Side-chain swaps in a minibinder for a putative odorant binding protein

A phenylalanine at the very end of the target chain lies within the binding site, alongside other aromatic residues from loops and helices. The target is putative odorant binding protein 2 from Apocrita, or possibly one domain of it, and the binder has 63 residues and three helices.

Target sequence: MSGQSLLLLALGIFLPHCLAGTRPSFVSDKMIATAASVVNACQMQTGVATADIESVRNGQWPDTMELKCYMYCLWEQFGLIDEKRELSLNGMLTFFQRIPAYRVEVEKAINECKALATGDTCEYAYTFNKCYAERSPRTYYLF

Starting binder sequence: NPLDELPPKKRKRFLKLLFFFVFFGVSEEDFEEFKKKASSPEELELVEDYEEFMKFMRENGLL

Computed backbone of the complex, before any changes:
Amino acid sequence: MSGQSLLLLALGIFLPHCLAGTRPSFVSDKMIATAASVVNACQMQTGVATADIESVRNGQWPDTMELKCYMYCLWEQFGLIDEKRELSLNGMLTFFQRIPAYRVEVEKAINECKALATGDTCEYAYTFNKCYAERSPRTYYLF
Amino acid sequence: NPLDELPPKKRKRFLKLLFFFVFFGVSEEDFEEFKKKASSPEELELVEDYEEFMKFMRENGLL
Repeated sequence: MSGQSLLLLALGIFLPHCLAGTRPSFVSDKMIATAASVVNACQMQTGVATADIESVRNGQWPDTMELKCYMYCLWEQFGLIDEKRELSLNGMLTFFQRIPAYRVEVEKAINECKALATGDTCEYAYTFNKCYAERSPRTYYLF
Repeated sequence: NPLDELPPKKRKRFLKLLFFFVFFGVSEEDFEEFKKKASSPEELELVEDYEEFMKFMRENGLL
């Protein structure tokens, strides 16, 4: 094998992964950084490993309680849990119904995953996140 | 972090909008399209929250 072939394989492998973080193109590093206090608090509270968070961004789903509770902690901190301690996305569904580019994909994913996700608090957050990411990967990002 | 210096209620509202942009992949262009179509009191309130959030983000150099 020639040195050019090995270099091309190495560059090819690294190029897809050099775009680390599969986030929507309009989300800036500055926007993500504004949530740093939420992310840090939830990491400290749950003990989730940074590597597990990064694994989710790369399409892998570690089955650890720490990661599951991290996802639920994020929901609490972002104000997505209502007074019944349930996920509340209804206002967001109203928004997506007005935006044709995403409405079918996102609305379907939300409605299906609310029905399919199971478990209590941490487990529900994990199964919802996983379900949603499978159905609408281009609109999914884990903080 | 400018977001952390806000009154708790406003901070929570802005965090919810940040979640919209990041987790659900809502673009600025998507919100501008929504703004053109919004008509109900609920929808118009979301427009107002969005406008206030974006002003805050621009004034703090976070865009």

All structures here are modeled, and every verdict on binding is a prediction drawn from those models, not a measurement. Each design makes one or two swaps in the best binder so far, called the parent, and is compared with it. Swaps always refer to binder positions.

1. How does L3I, in the binder's opening loop, compare with the start? Prediction: it comes out ahead and becomes the parent. Leucine and isoleucine both rest against target Thr34. Branching closer to the backbone may suit this spot, but the unchanged contact does not explain the gain.

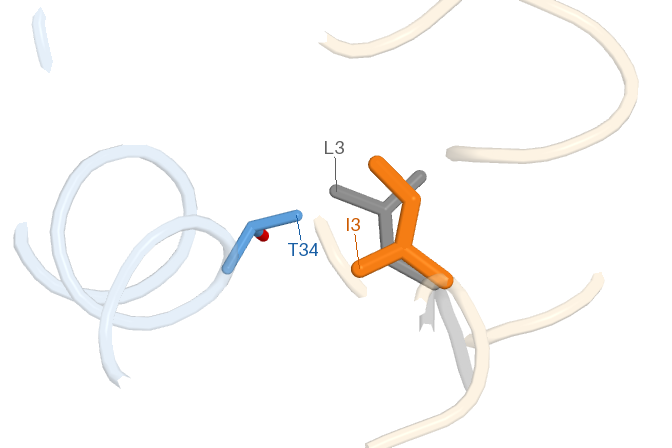
L3I beside target Thr34, with the old side chain gray, the new one orange and target residues blue. Only one of the repeated predictions is pictured each time, with dashes for its possible hydrogen bonds; a bond that most other predictions lack is treated as absent in the text.

2. What does V22Y do in the first helix? Prediction: the design falls behind. Valine nestles among target Val27, Met31, Tyr141 and Phe143. Tyrosine keeps these neighbors, reaches target Phe26 and hydrogen bonds to the Tyr141 backbone. The extra contacts bring no benefit, perhaps because the ring is too bulky for this space.

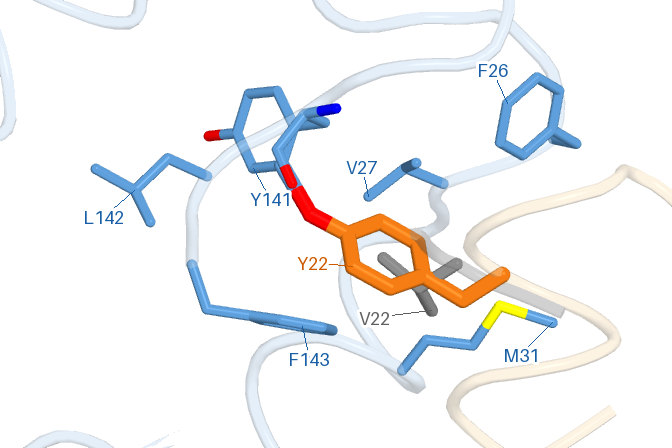
V22Y among target Phe26, Val27, Met31, Tyr141 and Phe143.

3. How does F20M/F23W, also in the first helix, fare? Prediction: the pair comes out ahead and is carried forward. Flexible Met20 keeps the old contact with target Met92 and adds Phe95. Phe23 lies against target Tyr132 and Tyr140, whereas Trp23 lies against Tyr140 and Tyr141 and hydrogen bonds to their backbone. Binder Gly25 and Asp30 also gain hydrogen bonds to target Tyr102. Either swap could account for the gain.

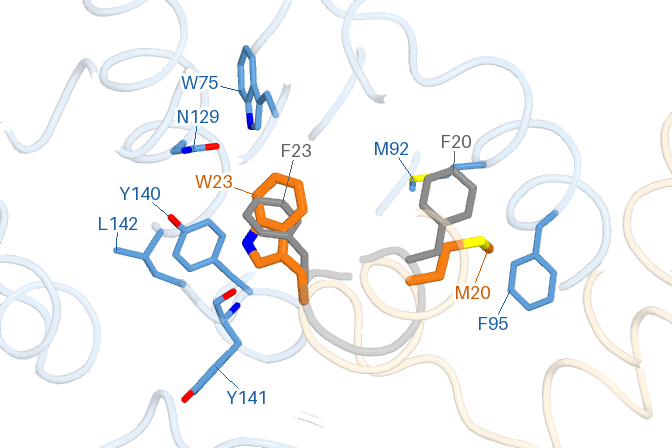
F20M/F23W with target Met92, Phe95, Tyr140 and Tyr141.

4. What follows from V26A, in the loop after the first helix? Prediction: it finishes behind the parent. Valine touches target Phe95 and Tyr102, but alanine reaches only Phe95. A lone methyl group probably covers too little of this aromatic patch.

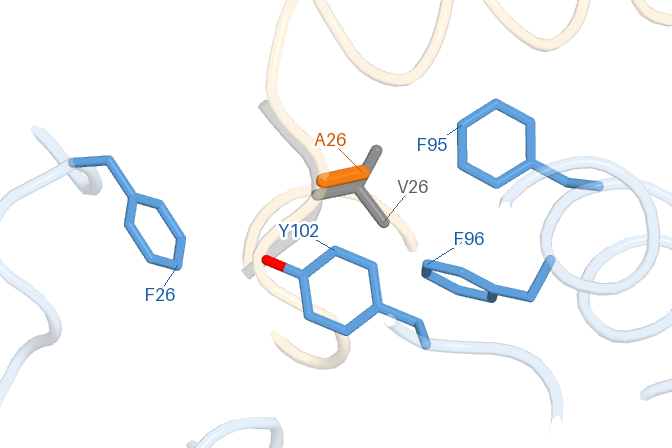
V26A near target Phe95, Phe96 and Tyr102.

5. Where does K16L/L62V, in the first helix and the tail, land? Prediction: behind the parent. Lys16 only grazes the target, while Leu16 settles against target Leu80. Val62 meets target Lys30 and Met31 but lacks the backbone hydrogen bond that Leu62 makes with Met31. Binder Phe19 also loses target Met92 and Phe143. These losses may outweigh the new contacts, though neither swap is tested alone.

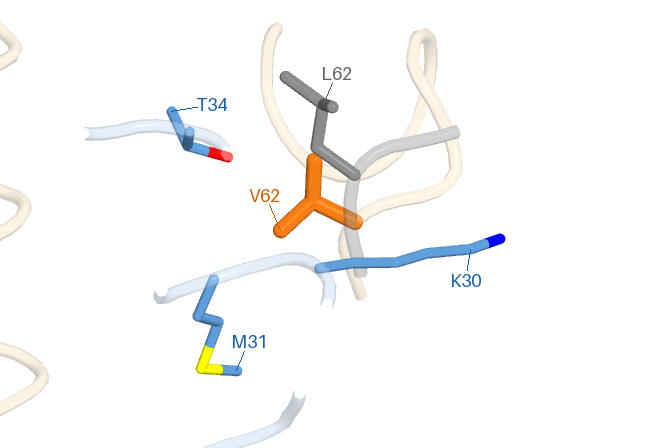
L62V beside target Lys30, Met31 and Thr34.

6. What happens with V22D/F31Y, spanning the first two helices? Prediction: the design drops far behind. Of valine's target neighbors, Asp22 keeps Val27 and Phe143 and loses Met31, Ile32 and Tyr141. Tyr31 hardly meets target Phe95, which Phe31 leans against. A charge among nonpolar side chains is a likely cost, and the weakened ring contact may add to it.

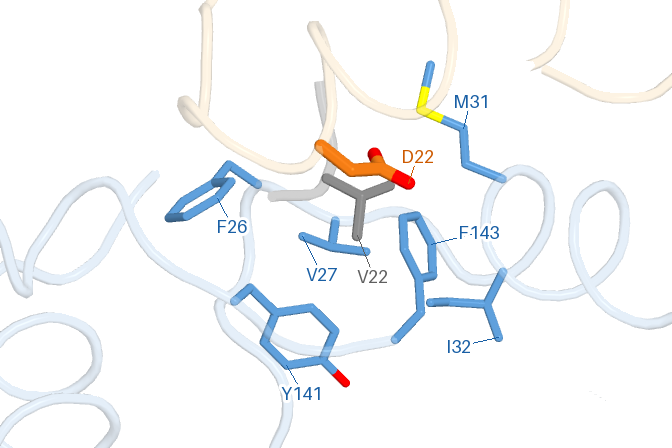
V22D among target Val27, Met31, Ile32, Tyr141 and Phe143.

7. How does F21M/K37L, in those same two helices, compare? Prediction: it moves ahead and becomes the new parent. Phe21 only skims the target, whereas Met21 fits against target Phe26 and Met31. Leu37, like the lysine, lies along target Arg98, though its hydrogen bond now comes from its own backbone. A more adaptable side chain at 21 may help, as may removing a positive charge beside arginine, but the effects cannot be separated.

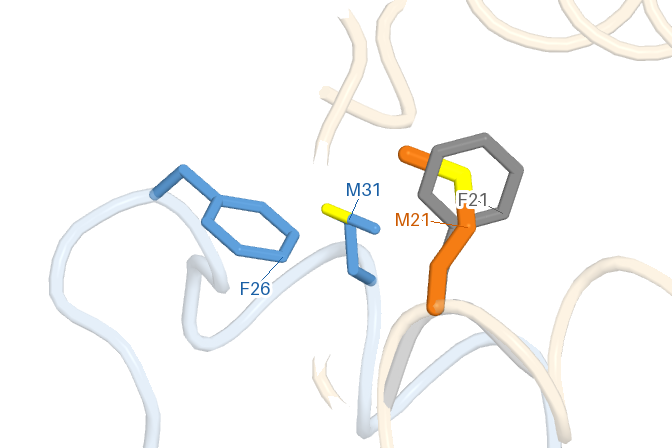
F21M beside target Phe26 and Met31.

8. What is the effect of F19M/L37Q, again one swap in each of those helices? Prediction: the parent stays ahead. Phe19 spans target Phe78, Leu80, Met92 and Phe143, and methionine retains only Phe78 and Leu80. Gln37 gives up leucine's close contact and backbone hydrogen bond with target Arg98. Both positions lose contact, so either could be responsible.

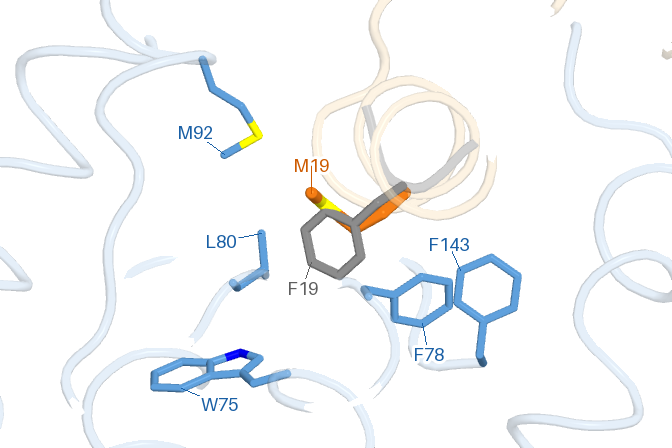
F19M with target Phe78, Leu80, Met92 and Phe143.

9. How do the first and second helices take L15Y/F31Y? Prediction: this design ends up far behind. Tyr15 keeps leucine's contacts with target Val38 and Phe78 and hydrogen bonds to target Ser37, while binder Arg11 loses its own bond to that serine. Tyr31 again draws away from target Phe95. Crowding at 15, an ill-suited hydroxyl at 31, or both may be the cause.

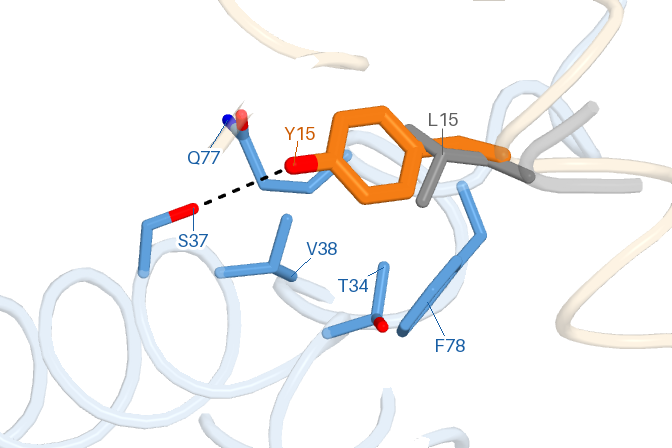
L15Y near target Ser37, Val38 and Phe78.

10. What does V22I change in the first helix? Prediction: it runs about level with the parent, which is kept. Isoleucine retains target Val27, Tyr141 and Phe143 and adds Met31 and Ile32. Taken with the tyrosine and aspartate designs, this suggests that a modest, branched, nonpolar side chain is enough here.

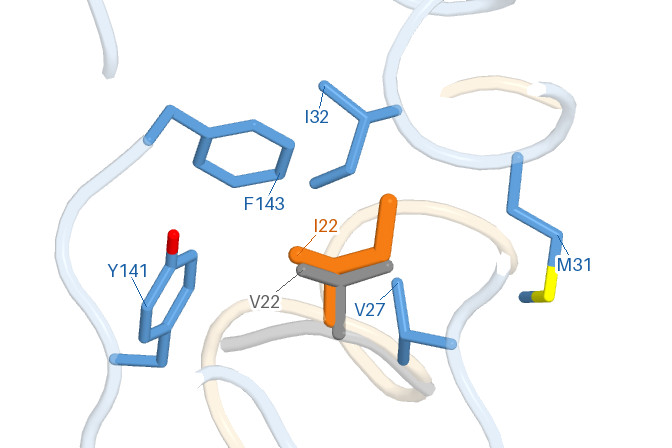
V22I among target Val27, Met31, Ile32, Tyr141 and Phe143.

11. How does K16R/W23F, within the first helix, turn out? Prediction: neither ahead nor behind, so the parent remains. Lys16 touches target Gly79, and arginine hydrogen bonds to that residue's backbone. Phe23 keeps target Tyr132 and Tyr140 but loses tryptophan's contacts with Tyr141 and Phe143. Unless the swaps offset each other, either aromatic ring serves at 23, so tryptophan cannot simply be credited for design 3.

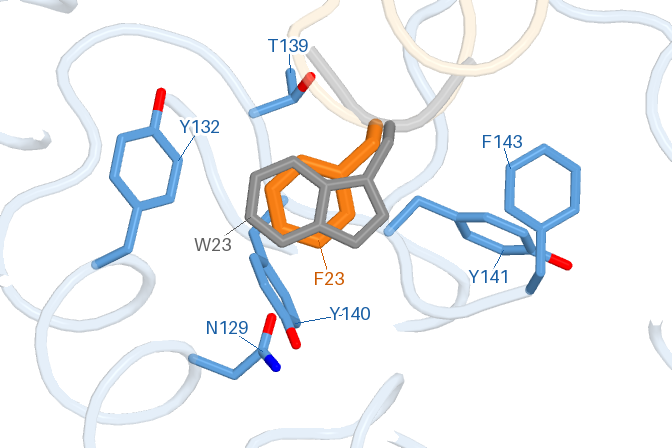
W23F with target Tyr132, Tyr140, Tyr141 and Phe143.

12. What comes of F31Y/L62Q, in the second helix and the tail? Prediction: the pair comes out behind. Gln62 preserves the backbone hydrogen bond with target Met31 and adds a hydrogen bond to Thr34. Tyr31 once more has little contact with target Phe95, and binder Val26 loses target Tyr102. Suspicion falls on F31Y, which trails with every partner tried, although it never appears alone.

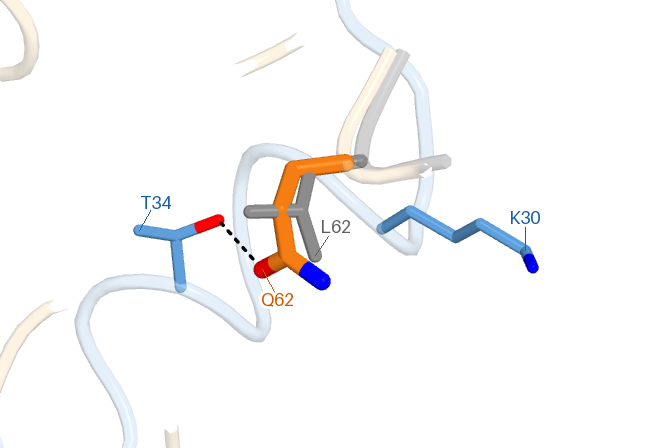
L62Q near target Lys30 and Thr34.

13. How does V26E, in the loop between the first two helices, fare? Prediction: it lands far behind. Glutamate keeps target Phe95 and trades Tyr102 for Phe96, while binder Asp30 loses its hydrogen bond to Tyr102. A carboxylate among aromatic rings is probably costly. Together with the alanine result, this points to a need for some nonpolar bulk at 26.

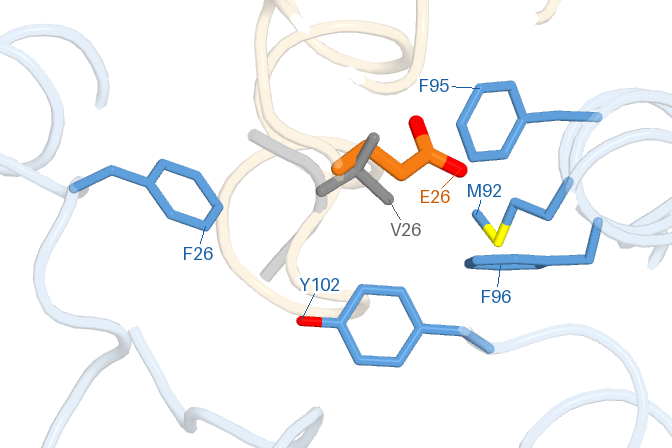
V26E near target Phe95, Phe96 and Tyr102.

14. What does L18M do in the first helix? Prediction: it trails the parent by a wide margin. Both side chains touch target Met31, Thr34 and Ala35, so the local contacts do not explain the drop. Nearby, binder Phe19 loses target Met92 and binder Met20 loses target Phe95. Leucine's branched shape may help seat the whole helix.

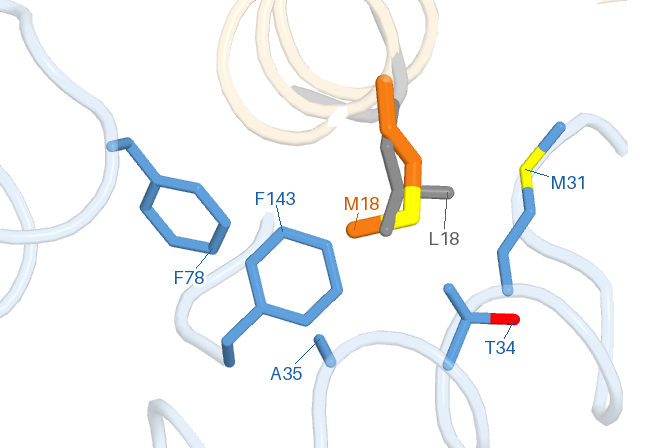
L18M against target Met31, Thr34 and Ala35.

15. Where does F34I/L62M, in the second helix and the tail, finish? Prediction: a long way behind. Phe34 lies against target Phe95 and Arg98, while isoleucine keeps Phe95 and exchanges Arg98 for Ile99. Met62 touches target Thr34 but lacks the backbone bond to Met31. Losing a flat ring beside the arginine may matter, though the tail swap could share the blame.

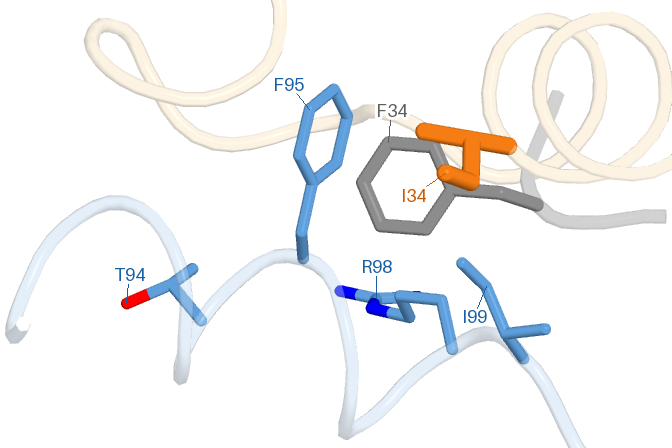
F34I with target Phe95, Arg98 and Ile99.

16. What is the result of L15Q/M21Q in the first helix? Prediction: the parent comes out far ahead. Gln15 keeps target Phe78 but loses Val38, and Gln21 keeps target Met31 but loses Phe26. Both swaps set a polar amide against nonpolar surface, which plausibly costs the helix its close fit. Their separate shares are unknown.

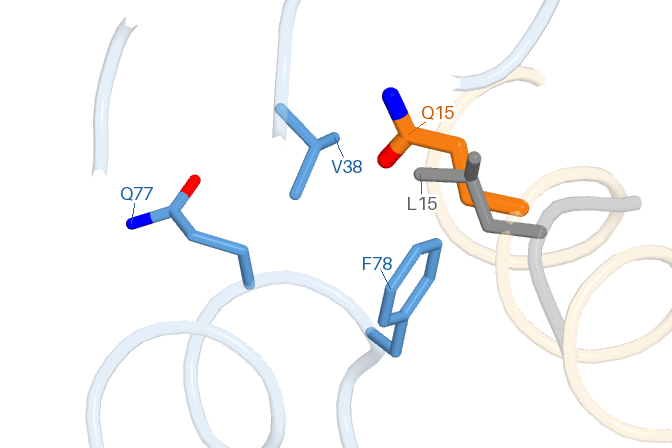
L15Q near target Val38, Gln77 and Phe78.

17. How does N1D, at the start of the binder chain, compare? Prediction: it roughly ties, and the parent is retained. Asparagine hydrogen bonds to the backbone of target Ala33 and Thr34, whereas aspartate only brushes the surface. Binder Arg11 also loses its bond to target Ser37. These peripheral bonds appear to contribute little.

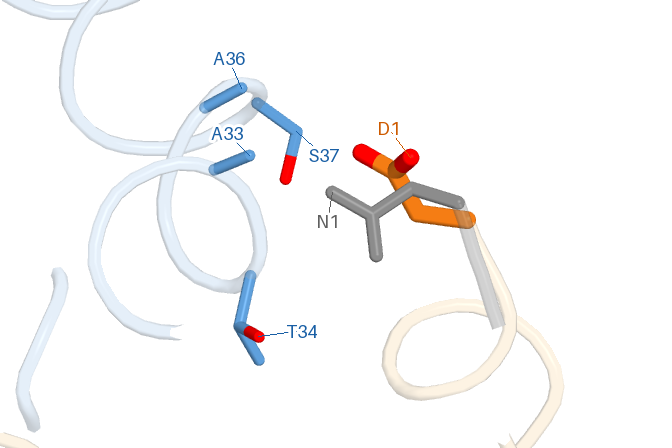
N1D near target Ala33, Thr34, Ala36 and Ser37.

18. What about N1L/G61D, at opposite ends of the binder? Prediction: it also stays about even and is not carried forward. Leu1 replaces asparagine's hydrogen bonds with a contact to target Ala36. Asp61 forms a salt bridge with target Lys30, which glycine scarcely reaches. The bridge brings no evident net gain, perhaps because water competes for charges at the interface's edge.

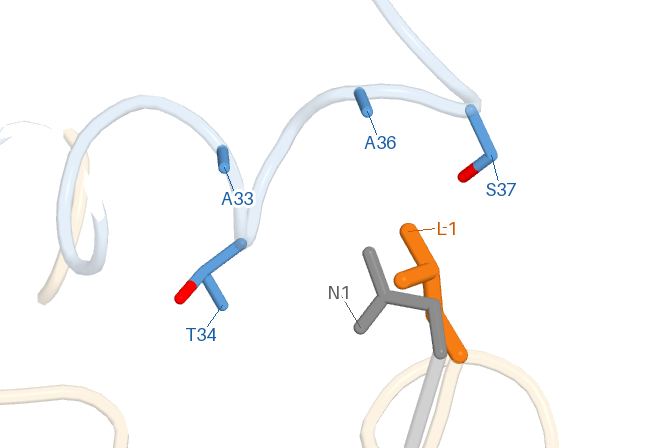
N1L near target Ala33, Thr34, Ala36 and Ser37.

The best binder overall is design 7, which carries L3I/F20M/F21M/F23W/K37L. It comes out far ahead of the start in the prediction, and its interface is modeled with confidence.

Final binder sequence: NPIDELPPKKRKRFLKLLFMMVWFGVSEEDFEEFKKLASSPEELELVEDYEEFMKFMRENGLL

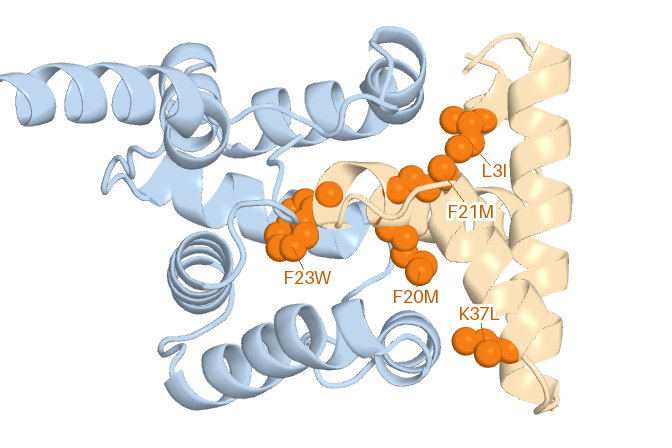
The final complex, with the target pale blue, the binder pale orange and side chains that differ from the start as orange spheres.

What does this target want from a binder? The predictions favor a closely fitted nonpolar first helix. Leucine suits position 15, against target Val38 and Phe78, and position 18, against target Met31, Thr34 and Ala35. Phenylalanine at 19 spans the surface from target Phe78 to Phe143, and methionines at 20 and 21 each belong to a favored pair of swaps. Position 22 takes valine or isoleucine, and 23 takes tryptophan or apparently phenylalanine. Binder Phe24, never varied, sits among target Met92, Phe96, Val106, Ile110 and Tyr132.

Beyond that helix, the predictions favor valine at 26 and phenylalanines at 31 and 34 around target Phe95, leucine at 37 beside target Arg98, and isoleucine at 3. Position 1 is tolerant, while every design replacing binder Leu62 trails.

The clearest things to avoid are glutamate or alanine at 26, methionine at 18 and tyrosine at 22. Paired swaps also caution against aspartate at 22, tyrosine at 15 or 31, and glutamine at 15 or 21. In these models, the fit of nonpolar side chains appears to matter more than added hydrogen bonds or salt bridges.